The starting design was an 81-residue minibinder set against a lysozyme inhibitor LprI-like N-terminal domain-containing protein from Rhodobacterales, possibly just one domain of it. All structures and outcomes here were computed, and none was measured.

Target sequence: MRGGRIFGIGMALLLAARPAVAQDILYSDDATRACLTAAQDSVAQEACIGASANACMSANDLGGTTMGMGGCLDREYQYWDGLLNAYYQTAIARAKKMDAEVRAYTPEAAVAEQTLREMQRAWIPYRDAACDFERAQWGGGTGGGPAAVGCLMRMTGEQALSLGRFGYGQ

Starting binder sequence: SLRRRLEDLAKAASEGQARYQLKERVRRLALDFHRSDGGGDADDPDAREFRRLAVAFMNNGDPEILEKLIRSFERIVRRRR

The two are predicted to dock like this:
């Protein structure tokens, strides 16, 4: 088994060639996490969306440029996307429990899991189209990028909070 | 005009219009500014400040951000006499 030495060196160099990461953007989820911890109801929770992106845009010299605004918004969008995925799994688990209880009495109504999956499957392309429409309102102008990413962040945050409220029995 | 749209926004804010209505006014102002001469200039500090504040206000509707946004845009309008 001697064929790996040459490949190992070449593969290590290729694996070290990662895409550049924008390291001059000061971003943290802390503002959003703190806001959510303090929130007392769903209206207050939804007002937390954008808190970390806004802090990021204020903290960075490039935060008023298209690139800086887009980067800050994308980072908080990724935060909400992660929460959406986690909350969706919890929501599925609760929907399964609801269906098990309903099946005992009204079996034809035990469709919570099925309709939740169908809703989320339909929601993803709807969100993407809605945010494409937001971009299109800029007519090809440079403000369209931040508007589209901001739209993705806001809609994904709203969906994550909605599924979180359902999944934990709010 | 941009000046009139700014004046309408400031009046709506002082009258306590609902958050979503103020967001619509800010979005319209930002679009009109972008389409105006010099609105897309990335090197203009006042334009950068306005764009940052407009995006930040769209995210959460913070009244303090709206006040800063209005003051920032007043400087822009003043230059365009």

On the binder's helix 2, A30, L31 and H34 gathered around target W138, and R27 hydrogen-bonded to target Q137. On helix 3, R51, R52 and V55 covered the target's M57, M69 and L73, while A56 and N59 met its N54. Each variant was compared with the baseline, the best design up to that point.

N60F, on helix 3, was expected to hurt. The asparagine had only grazed target A47, I49 and N54, and with phenylalanine the binder could not be placed reliably. This edge of the site may not suit a bulky aromatic ring.

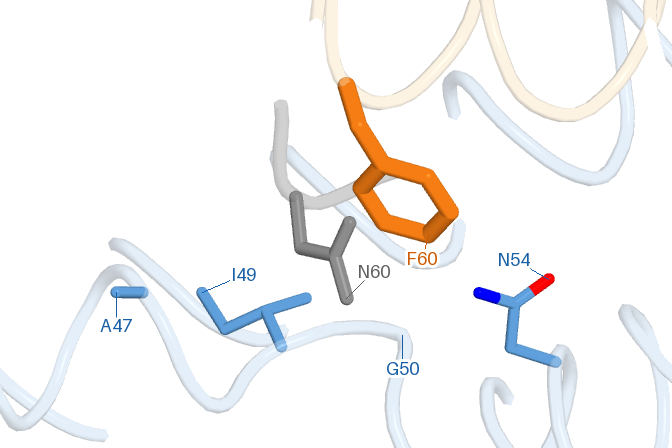
N60F near target A47, I49, G50 and N54, with the old side chain gray, the new one orange and target residues blue. These views use one predicted model apiece and draw its polar contacts as dashes; the text counts only contacts that most of the models share.

A42D was expected to help and became the baseline. The alanine, in a binder loop, had made no lasting contact, whereas aspartate rested against target T65. A short polar side chain plausibly suited this loop of the target, which offers hydroxyl and backbone groups.

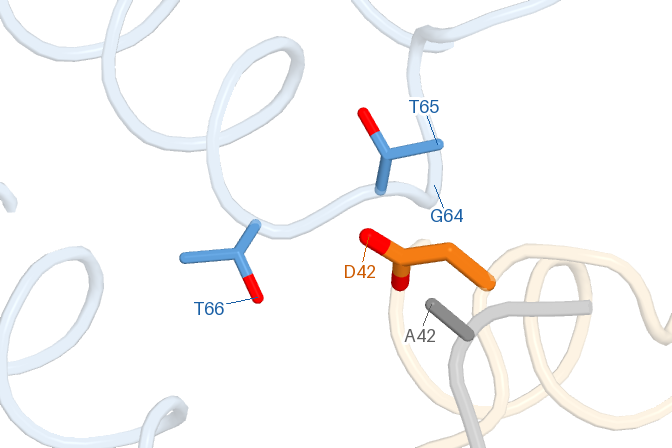
A42D beside target G64, T65 and T66.

R27M was expected to hurt badly. In the baseline, the arginine formed a salt bridge with target E134 as well as its hydrogen bond to Q137. Methionine is long but can supply neither, which probably explains why no dependable binding position emerged.

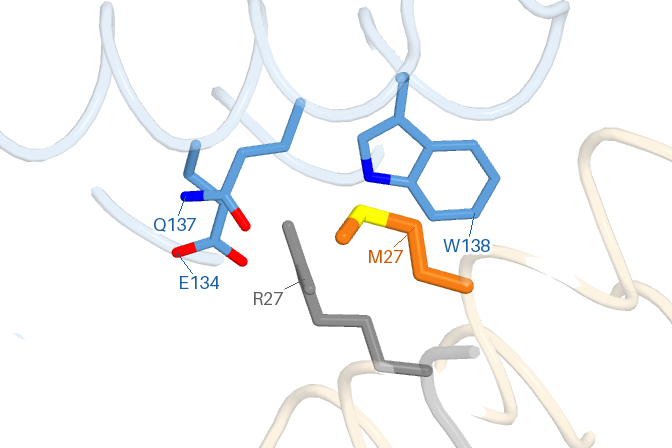
R27M beside target E134, Q137 and W138.

With R51E+R52L, the change was expected to hurt severely. Binder R51 had bonded to the backbone of target G64 and lain against M69, while R52 covered target M57 and S58. Without these long, positive side chains the pose became uncertain, though neither replacement could be blamed individually.

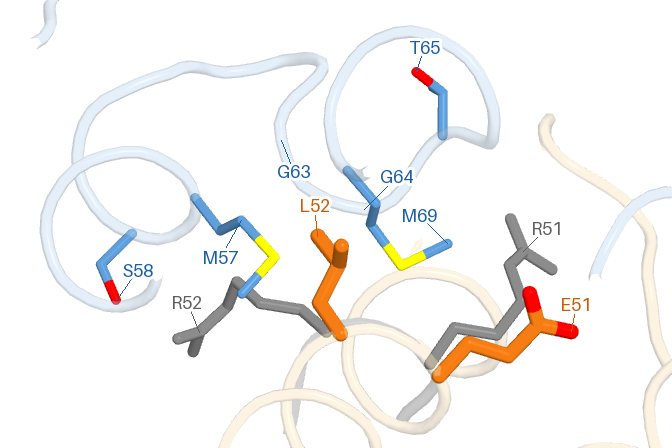
R51E+R52L laid onto the earlier pose, with target M57, S58, G63, G64, T65 and M69.

L31F+R51Y was expected to hurt. The phenylalanine kept contact with target W138 and reached G139, but the tyrosine gave up target G64 and M69 for T142. Binder H34 also lost its packing on target W138, and binder V55 left target L73. Either ring, or both, may have unsettled the fit.

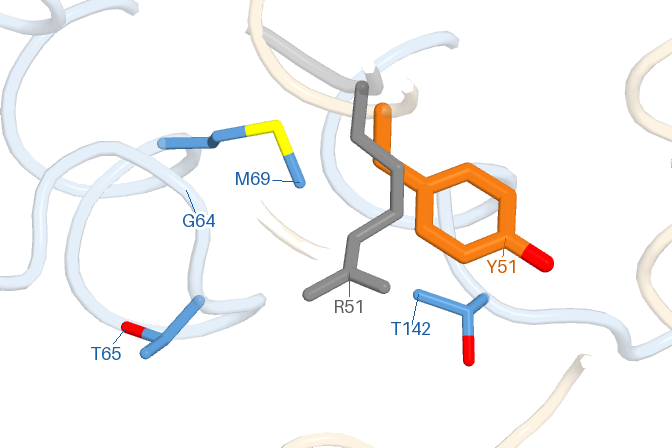
R51Y with target G64, T65, M69 and T142.

The loop replacement G40N was expected to help, and it joined A42D in the baseline. Glycine had no stable contact, and asparagine merely brushed target T142. However, the backbone of binder G39 now bonded to T142, and binder R51 switched from target G64 to T66. The benefit may have come from reshaping the loop, and it arrived despite binder K23 nearing the like-charged target R154.

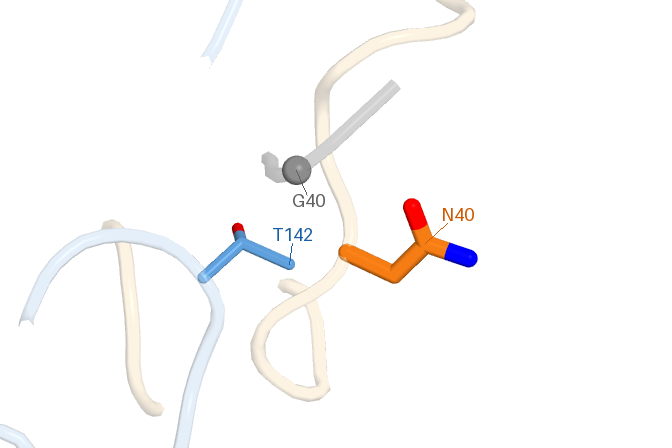
G40N next to target T142.

R27Q was expected to hurt greatly, and the model no longer settled on a pose. Glutamine can donate hydrogen bonds, as arginine had to target Q137, but it is shorter and cannot form a salt bridge with E134. Polarity alone appeared insufficient.

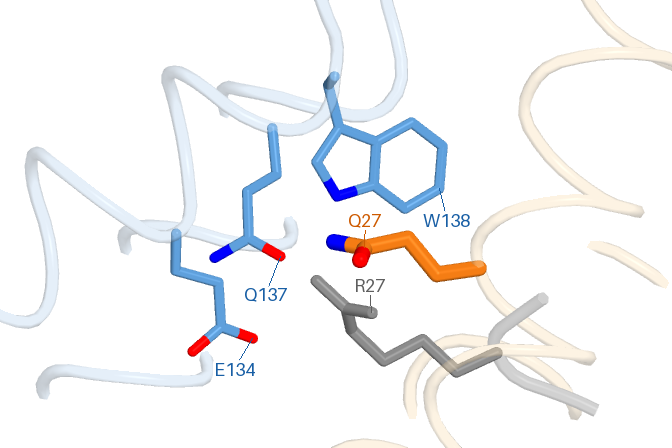
R27Q with target E134, Q137 and W138.

R27K was expected to make little difference, so arginine stayed. Lysine preserved both the salt bridge to target E134 and the hydrogen bond to Q137, although some contacts of the binder's loop dropped away. Set beside methionine and glutamine, it suggested that a positive charge on a long side chain was what mattered.

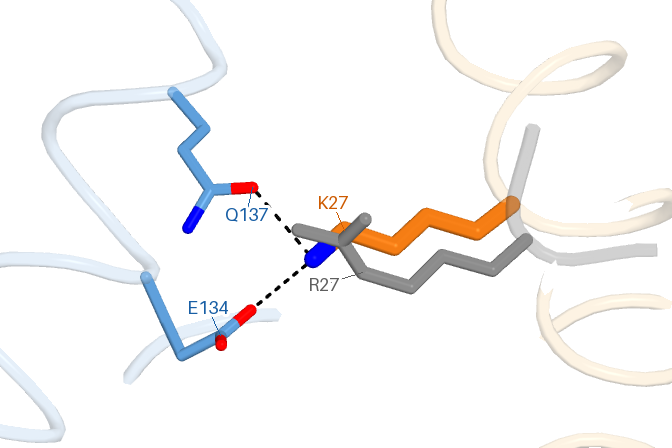
R27K with target E134 and Q137.

A30F+N59T was expected to hurt heavily. Binder A30 had lightly touched target W138, while N59 sat against target G50 and bonded to N54. The variant had no trustworthy pose. Phenylalanine may have crowded the tryptophan, or the shorter, branched threonine may have missed N54; the pair left this unresolved.

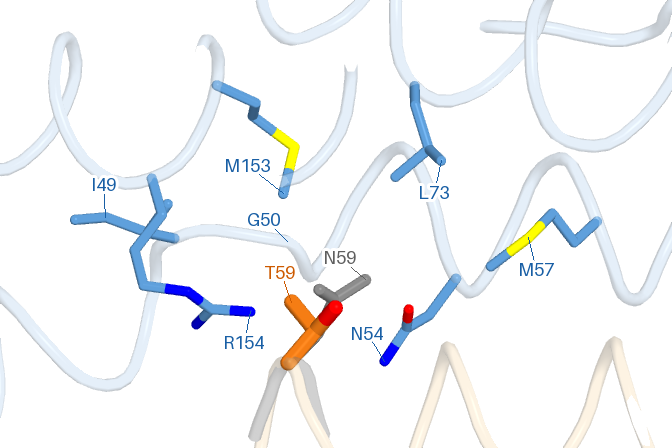
N59T laid onto the earlier pose, with target I49, G50, N54, M57, L73, M153 and R154.

Next, R51K was expected to hurt. Lysine still lay against target M69 but lost arginine's hydrogen bond to T66. Binder N40 gained bonds to target T142, while binder G39 lost one there and R52 left target G63. Charge alone seemed inadequate at this position, perhaps because arginine's broad guanidinium group bonds more readily to the target's loop.

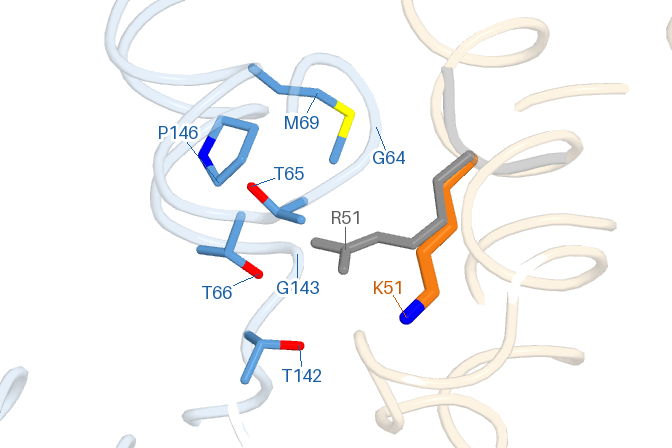
R51K among target G64, T65, T66, M69, T142, G143 and P146.

L31N was expected to hurt sharply. Leucine had pressed against target W138, and with asparagine the binder found no convincing placement. A small polar amide is probably a poor partner for that broad, largely nonpolar ring.

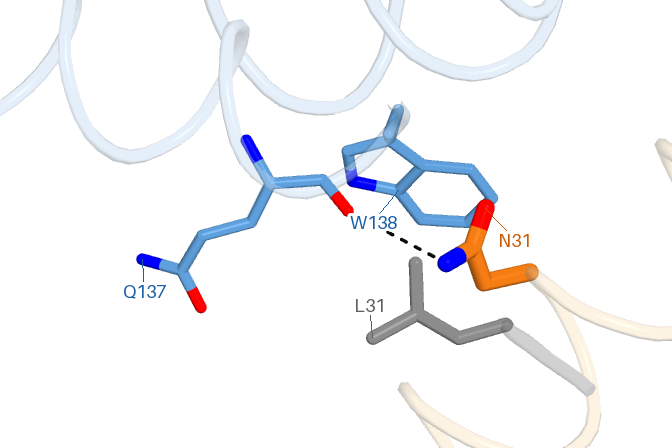
L31N beside target Q137 and W138.

Together, G39A+R52H were expected to hurt a great deal. Alanine lost glycine's backbone bonds to target T142, and histidine kept only M57 of the arginine's target partners M57, S58 and G63. Binder R51 also lost target T66, and binder A56 stopped packing on target N54. A stiffer loop, a shorter reach or both could have been responsible.

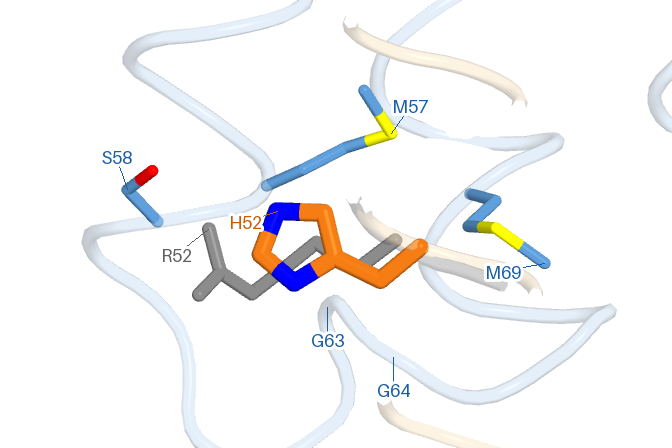
R52H with target M57, S58, G63, G64 and M69.

G39T was expected to hurt. The backbone bonds to target T142 disappeared, and threonine made no lasting contact in return. Since alanine had lost the same bonds, the loop may rely on a backbone shape that glycine adopts most easily.

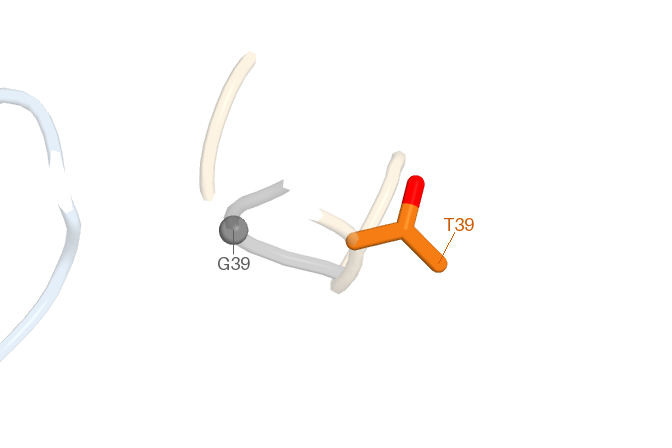
G39T with the old binder laid onto the new pose, and no target residue close enough to draw.

M58L+N59L was expected to hurt considerably. Binder M58 had bonded to target R154 through its backbone, and N59 had met target G50 and N54. The variant's placement was unreliable. Leucine's side chain cannot hydrogen-bond to N54, a plausible cause, though the replacement at 58 may have contributed.

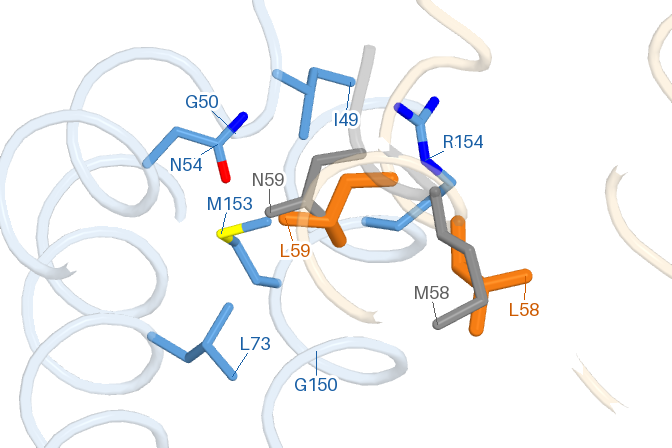
M58L+N59L with target I49, G50, N54, L73, G150, M153 and R154.

L31I+A56Q was expected to help greatly and became the baseline. Isoleucine kept leucine's nonpolar contact with target W138. Glutamine retained alanine's contacts with target N54 and added hydrogen bonds to the N54 backbone and S58, polar groups well matched to an amide. Binder H34 also gained a bond to the backbone of target G140 and contact with G143, while binder N59 packed against target N54. Neither replacement was tried alone, so the credit belonged to the pair.

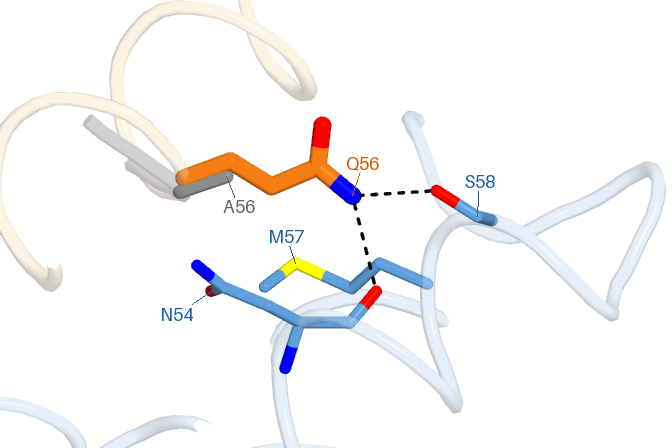
A56Q with target N54, M57 and S58.

The best design overall carried L31I+G40N+A42D+A56Q. It had a confidently modelled interface, and its predicted binding was far better than that of the start.

Final binder sequence: SLRRRLEDLAKAASEGQARYQLKERVRRLAIDFHRSDGGNDDDDPDAREFRRLAVQFMNNGDPEILEKLIRSFERIVRRRR

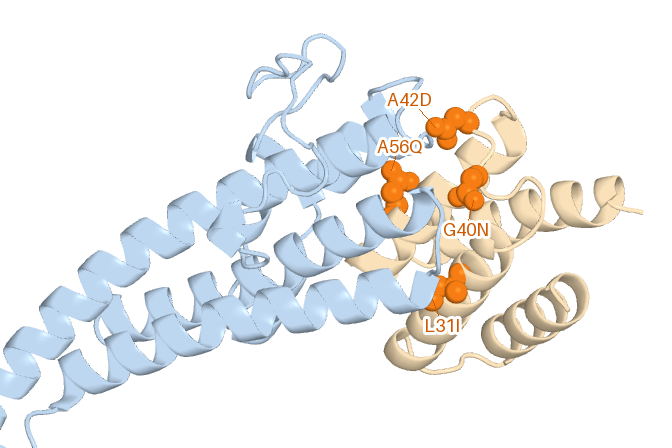
The final complex, with the target pale blue, the binder pale orange and side chains that differ from the start as orange spheres.

On the binder's helix 2, the predictions favored arginine or lysine at 27 for target E134 and Q137, and leucine or isoleucine at 31 for target W138, flanked by A30 and H34. On helix 3, they favored arginine at 51, spanning target M69 and the loop around G64. Binder R52 and V55 covered target M57, and the amides of Q56 and N59 bonded around target N54, although the evidence at 52, 56 and 59 came only from paired replacements and V55 was never varied. In the binder's loop, the preference was for glycine at 39, asparagine at 40 and aspartate at 42, the last facing target T65 and T66.

The predictions argued against a neutral residue at binder position 27, a small polar one at 31, a side chain added at 39, lysine at 51 and phenylalanine at 60. Every variant that introduced an aromatic ring was expected to hurt, though most carried a second replacement. Overall, they favored compact nonpolar packing on the target's tryptophan and methionines, bordered by charged and amide side chains long enough to reach its polar groups.